# Designing a minibinder against adenylylsulfate kinase

The surface this binder covers on Thalassospira adenylylsulfate kinase has two parts: a polar pocket ringed by loops, and a neighboring hydrophobic patch with acidic residues at its rim. All structures and binding outcomes here are computed, not measured.

Target sequence: MLIILGGLPGCGKSTLAEKLARAMPAMWLRIDSIEQALRDADAQYGTGNREMGPEGYMVAYRVAEDNLRLGQFVIADSVNPIAITRDAWREVAGRAQTRFCEIELVCSDAALHRQRIETRISTVENLKLPDWQAVLAREYEPWQGTPLVLDSALNDADTLFQQALEYIKDAVRV

Starting binder, 82 residues: RSLAEKLRRSPSARRLKERYGLSAVAVPDSSDSDQEPSPEGARAAIRFFARPALRRRGLDGPADLAALERLLDEIFDEVAAQ

A model of the two together, with the target as the first chain:
Amino acid sequence: MLIILGGLPGCGKSTLAEKLARAMPAMWLRIDSIEQALRDADAQYGTGNREMGPEGYMVAYRVAEDNLRLGQFVIADSVNPIAITRDAWREVAGRAQTRFCEIELVCSDAALHRQRIETRISTVENLKLPDWQAVLAREYEPWQGTPLVLDSALNDADTLFQQALEYIKDAVRV
Amino acid sequence: RSLAEKLRRSPSARRLKERYGLSAVAVPDSSDSDQEPSPEGARAAIRFFARPALRRRGLDGPADLAALERLLDEIFDEVAAQ
């Protein structure tokens, strides 16, 4: 099964993804890690001027499809701001002949969300994090369909993890 | 102005959404990174994500792909003029 995450930076996606990956177990596909590895490789072995296009997604989709075909759980961890990227992940599940579920992380308290953005430290080496204005300017479409919506302003990480895990277990049985 | 803002201001970018359901301002900067793509990277990403959307609409023949490239030319010419 493919677990498709979405949500703006600072809403708790990677914390949830890591908890799920340890517990299930599941493959954690974090687009930030893949894209940063491509930038780091260019800096060390290339021109140092790589212009990032869709390459991170191209890698992630291929790796996800291979592992889904083996019956593995895969967590797709990215912002997923628009229908196009969300549809692309659904198509990965379709090509792998497996199911998917969708979980959106939100933070309904703007002051708390800002504080998280301004104080957080990246777990991806060399990754530059957005400031609050960049997060506010980020294009983010409403989700179509019925994702599970988890609000990190209302519940702590362990509660959100338990809610997500139960949702995934129910989706596996359907 | 950022590339994302220039794309939002591009008159031709509206046609990308109207014809294909694609938003040029939503070119996948889907990571938590603050690293803005180059115009060339953004164009490549739009092209990459457009192909599944075109296929679902039956608009993935050679003429349809050429029409997409012409629209991308207009968009990125408008971006460059800003």

A binder loop reaches into the pocket, where its Asp32 forms salt bridges with target Lys13 and Arg120. The binder's fourth helix lays Phe48 and Phe49 across the patch. Each candidate edits the current lead, initially this starting design, and is compared with it.

## The fourth helix and its surroundings

With Ser23Lys+Arg56Phe, predicted binding drops sharply, and no reliable bound arrangement emerges. Binder Ser23 only grazes the target, whereas Arg56 forms salt bridges with target Asp87 and Glu91. Phenylalanine cannot replace those, a plausible cause, though the two edits are not separated.

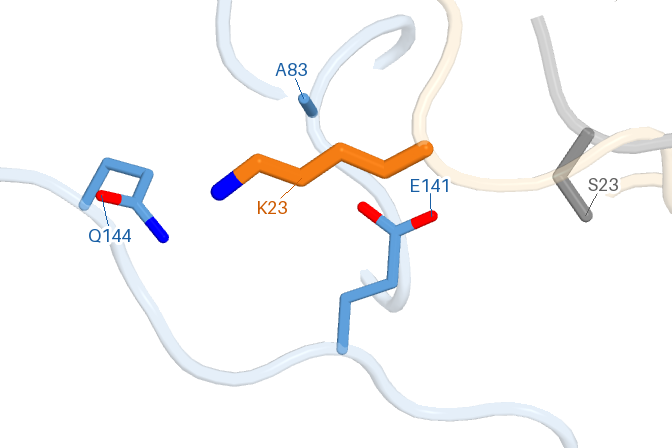
Ser23Lys overlaid on the earlier pose near target Ala83, Glu141 and Gln144, with the old side chain gray, the new one orange and target residues blue. Dashes in these pictures mark polar contacts in a single prediction; some don't hold up in repeat predictions, and the text doesn't count them.

In the Gly41Trp candidate, the modelled hold on the target is much weaker. The glycine lies just against target Met52 and Gly53, and with tryptophan the binder has no dependable placement. There is probably too little room for the ring.

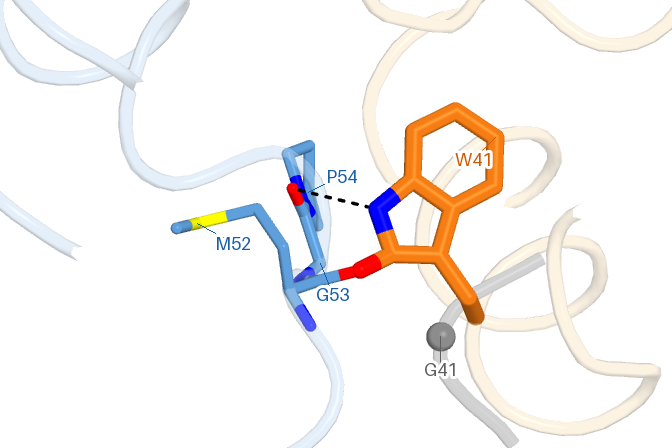
Gly41Trp beside target Met52, Gly53 and Pro54.

Arg55Tyr makes for an essentially unchanged binder in the prediction. Neither side chain keeps a consistent target contact. A salt bridge appears elsewhere, between binder Asp29 and target Arg138, but the edit is not kept.

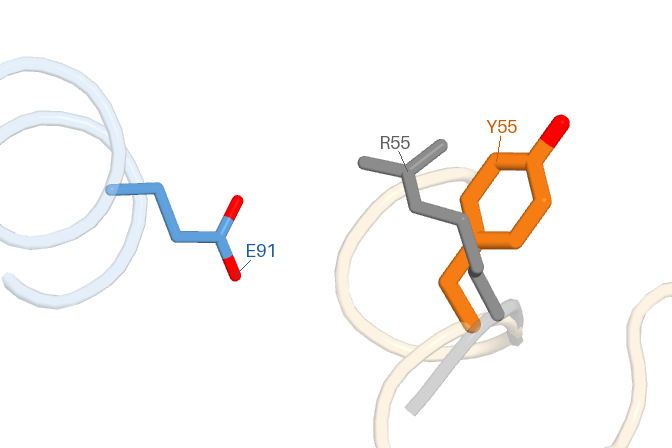
Arg55Tyr with target Glu91.

The Asp34Arg+Ala44Phe candidate is expected to bind far worse. Binder Asp34 shares a backbone hydrogen bond with target Lys128 and rests against Leu129 and Pro130, while binder Ala44 skims target Pro54. The edited complex is too uncertain to show whether reversed charge or added bulk is responsible.

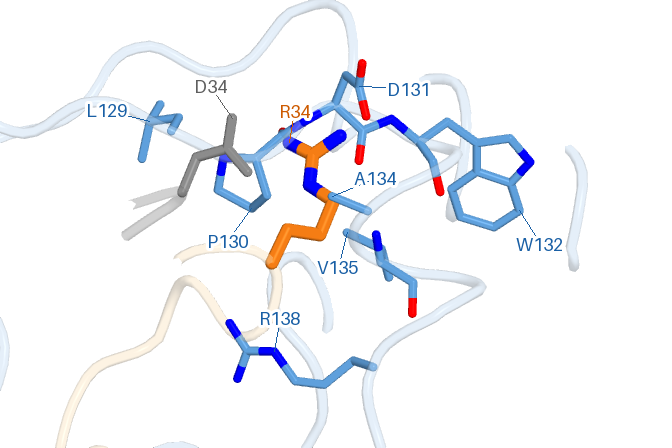
Asp34Arg overlaid on the earlier pose near target Leu129, Pro130 and Arg138.

Given Phe49Met+Pro52Asn, computed binding falls steeply, with no trustworthy pose. Binder Phe49 nestles among target Tyr57, Tyr61, Ile84, Thr85 and Ala88, while binder Pro52 hardly reaches target Glu91. Losing the aromatic ring may loosen the patch, but either edit could contribute.

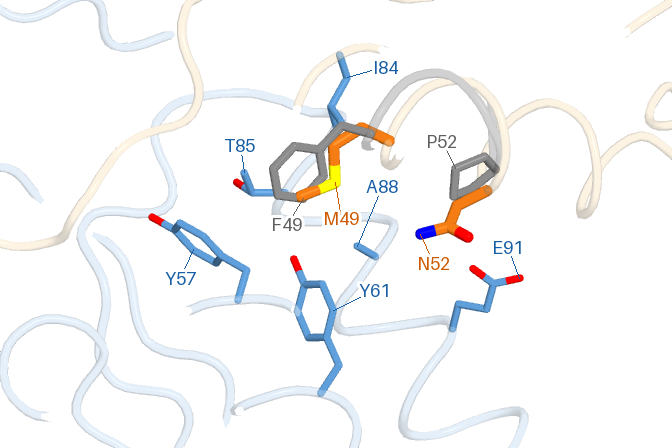
Phe49Met+Pro52Asn among target Tyr57, Tyr61, Ile84, Thr85, Ala88 and Glu91.

With Ala45Leu, the predicted hold is much stronger, and this becomes the current lead. Alanine reaches only target Pro54, whereas leucine also meets Gly53 and Tyr57. The longer nonpolar side chain likely fills space that alanine leaves open.

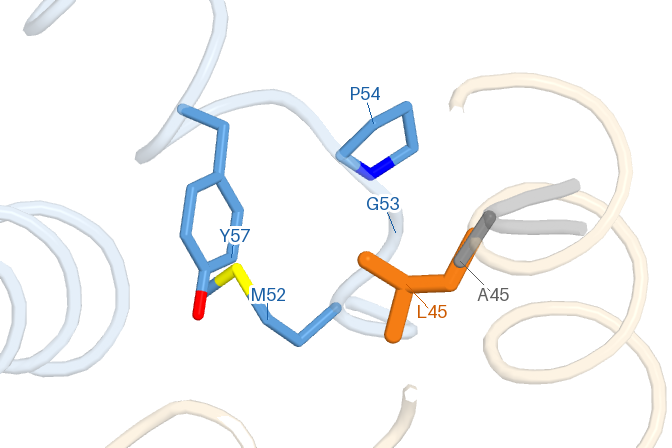
Ala45Leu with target Met52, Gly53, Pro54 and Tyr57.

Pro37Lys yields a binder of about the same modelled strength and is left behind. The loop proline brushes target Met52, while lysine forms a salt bridge with target Glu35. The cost of pulling charges out of water, or of loosening the loop, may cancel that gain.

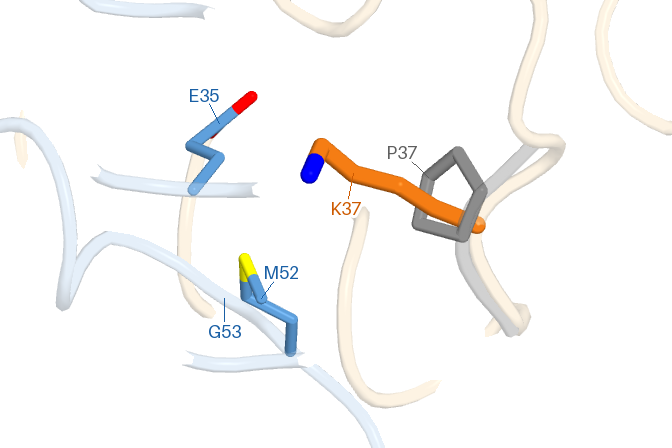
Pro37Lys near target Glu35, Met52 and Gly53.

## Around the rim of the hydrophobic patch

The Pro28Ile+Pro52Leu candidate is predicted to bind better, and both edits carry forward. Binder position 28 has no lasting target contact before or after. Leu52, however, settles against target Ile84 and Ala88, which the proline does not. That hydrophobic packing is an attractive explanation, although replacing Pro28 could also matter through backbone shape.

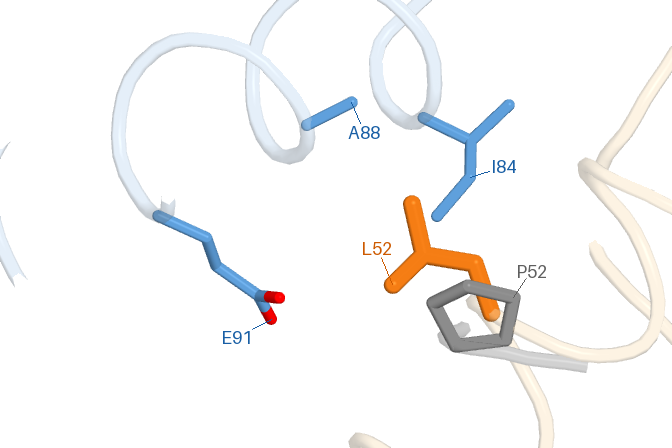
Pro52Leu with target Ile84, Ala88 and Glu91.

Computed binding declines with Leu22Phe+Leu52Ser. Binder position 22 touches target Ile84 either way, but the small, polar Ser52 gives up the packing against target Ile84 and Ala88. This fits a useful role for Leu52 without isolating it.

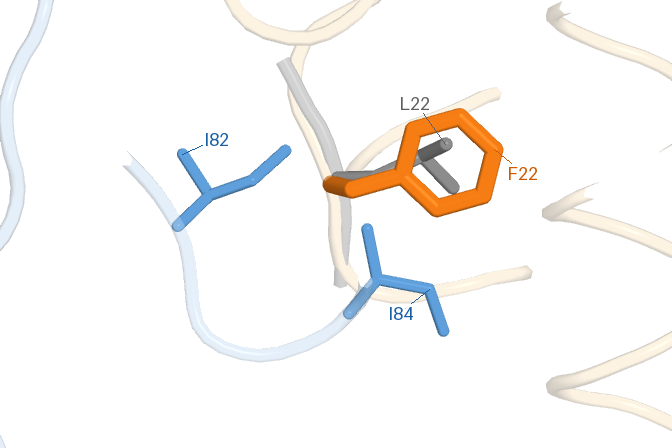
Leu22Phe beside target Ile82 and Ile84.

In the Arg51Glu candidate, the expected hold is about unchanged, so the current lead stands. Neither residue at this helix position engages the target steadily, which may be why reversing the charge is tolerated.

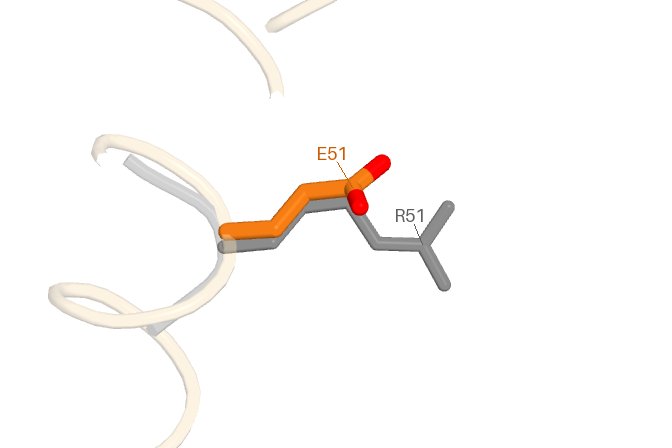
Arg51Glu, with no target residue near enough to draw.

## The pocket loop and the adjoining helix face

Ser30Gly+Asp34Glu makes for a comparable binder in the model and is not adopted. Gly30 loses serine's side-chain hydrogen bond to target Tyr57 and its contact with target Pro81. Still, the two positions keep their backbone hydrogen bonds to target Tyr57, Val79 and Lys128, suggesting that the main chain does much of the work.

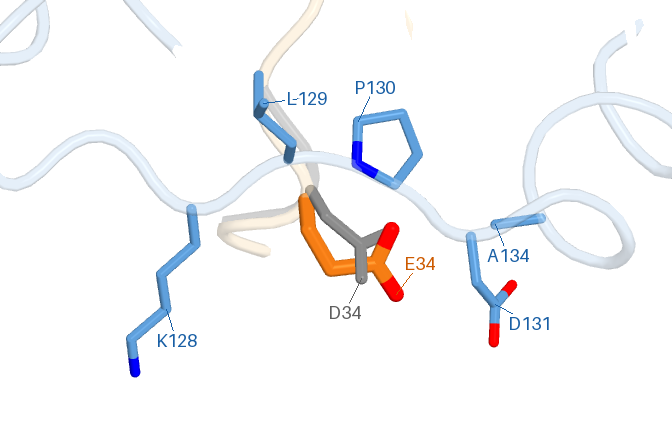
Asp34Glu beside target Lys128, Leu129 and Pro130.

The Gly41Tyr+Phe49Leu candidate is predicted to bind far worse. Tyr41 presses against target Glu51, Met52 and Gly53, while Leu49 loses phenylalanine's contact with target Tyr57. Binder Ser30 also loses its backbone bonds to target Tyr57 and Val79, hinting that the disturbance spreads into the pocket.

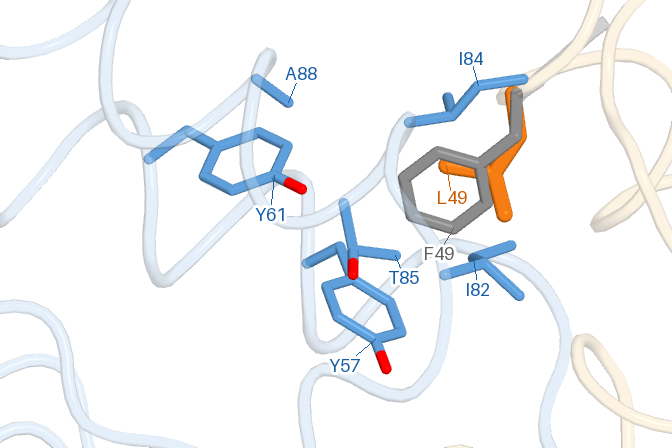
Phe49Leu among target Tyr57, Tyr61, Ile84 and Thr85.

With Gly41Leu alone, modelled binding drops sharply. Leucine leans on target Glu51 and Met52, which glycine only approaches, yet binder Ser33 and Arg55 lose polar bonds to target Asp32 and Glu91, respectively. Together with the tryptophan and tyrosine candidates, this suggests that bulk here keeps the helix from seating.

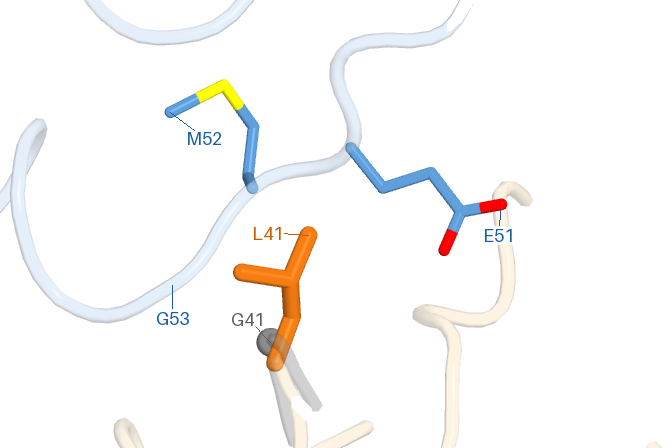
Gly41Leu against target Glu51, Met52 and Gly53.

In the Phe48Tyr+Leu52Arg candidate, the computed hold is much weaker. Tyr48 retains the contacts with target Pro54, Met58 and Tyr61. Arg52 still lies on target Ile84 and Ala88 and pairs with Glu91, but it nears the like charge of target Arg95, and binder Arg55 loses its own bridge to Glu91. Charge crowding or a poorly accommodated tyrosine hydroxyl could be responsible.

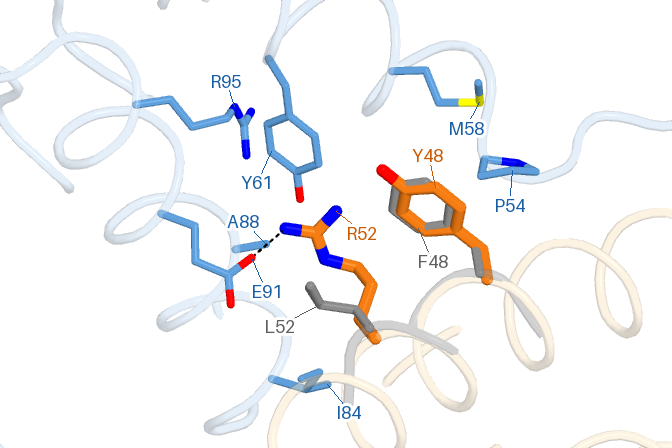
Phe48Tyr+Leu52Arg with target Pro54, Met58, Tyr61, Ile84, Glu91 and Arg95.

Asp29Gln+Arg51Glu gives a better predicted binder and becomes the current lead. Like aspartate, Gln29 rests against target Arg138 and makes a backbone hydrogen bond to it, while binder position 51 still has no steady partner. Binder Asp32 gains a backbone bond to that arginine, and binder Ser30 loses a bond to target Tyr57. Since Arg51Glu alone is neutral, Gln29 or the combination is the likely source, though the contacts do not clearly explain why.

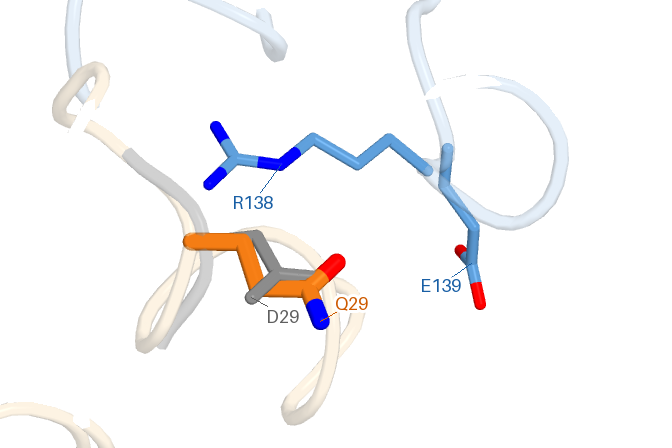
Asp29Gln beside target Arg138 and Glu139.

## The edges of the interface

The Val25Ala candidate is expected to bind about equally and is not kept. Both side chains, on the binder's third helix, only graze target Glu139, so there seems to be little to lose.

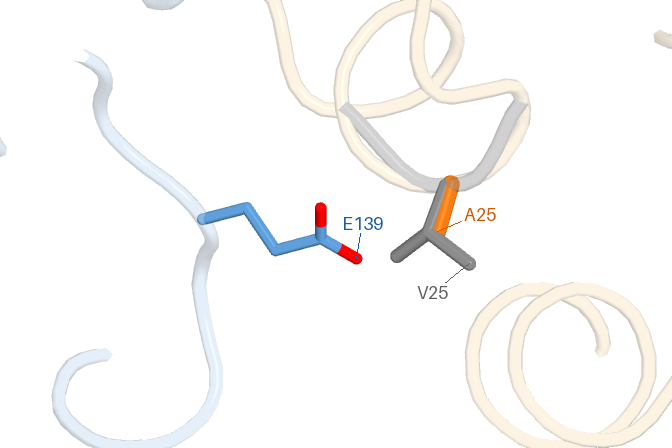
Val25Ala near target Glu139.

Given Leu52Ile, predicted binding stays level, and leucine remains. Isoleucine keeps the contact with target Ile84 but not Ala88, suggesting that nonpolar character matters more here than exact shape.

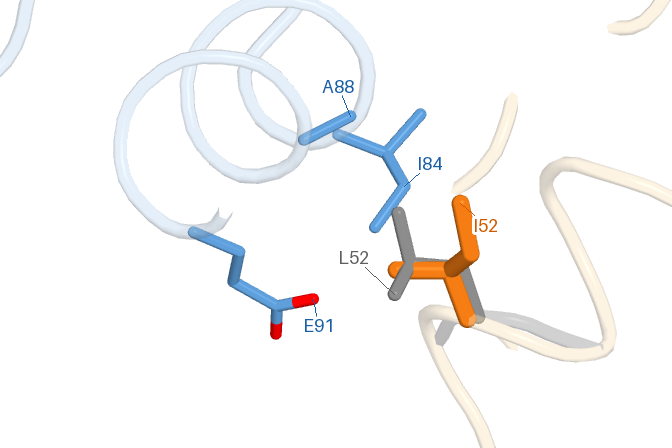
Leu52Ile with target Ile84, Ala88 and Glu91.

## The interface as a whole

The best design overall carries Pro28Ile+Asp29Gln+Ala45Leu+Arg51Glu+Pro52Leu. It is predicted to bind far better than the starting design, with a confidently modelled interface.

Final sequence: RSLAEKLRRSPSARRLKERYGLSAVAVIQSSDSDQEPSPEGARALIRFFAELALRRRGLDGPADLAALERLLDEIFDEVAAQ

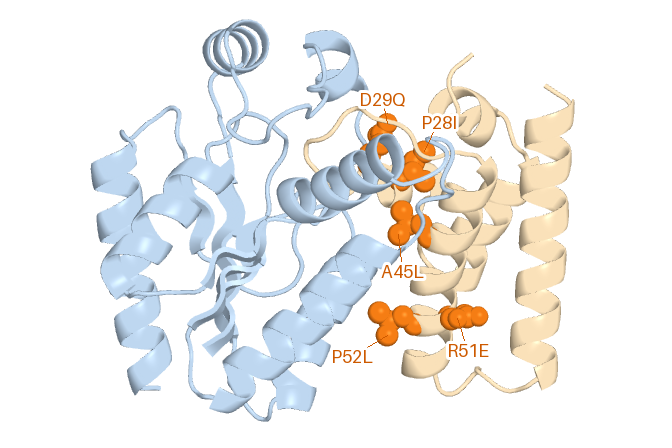
The final complex, with the target pale blue, the binder pale orange and side chains that differ from the start as orange spheres.

The predictions favor a continuous nonpolar face on the binder's fourth helix. Leu45, the clearest individual gain, covers target Gly53, Pro54 and Tyr57, and leucine or isoleucine at binder position 52 covers target Ile84. Binder Phe48 and Phe49 pack between them, while Arg56 pairs with target Asp87 and Glu91. These three look worth keeping, although each is replaced only alongside another edit.

In the pocket, the favored designs preserve the loop's backbone hydrogen bonds to target Val79, Lys128 and Arg138. They also retain binder Ser31, bonded to target Asp32 and Glu35, and the binder's acidic Asp32 facing target Lys13 and Arg120, though neither position is tested. Binder Gln29 is favored in combination with Arg51Glu.

The predictions argue against bulk at binder Gly41 and, less directly, against polar or charged residues at position 52. An extra salt bridge is no guarantee of better predicted binding, and the clearest benefit comes from nonpolar packing where the target appears to leave room for it.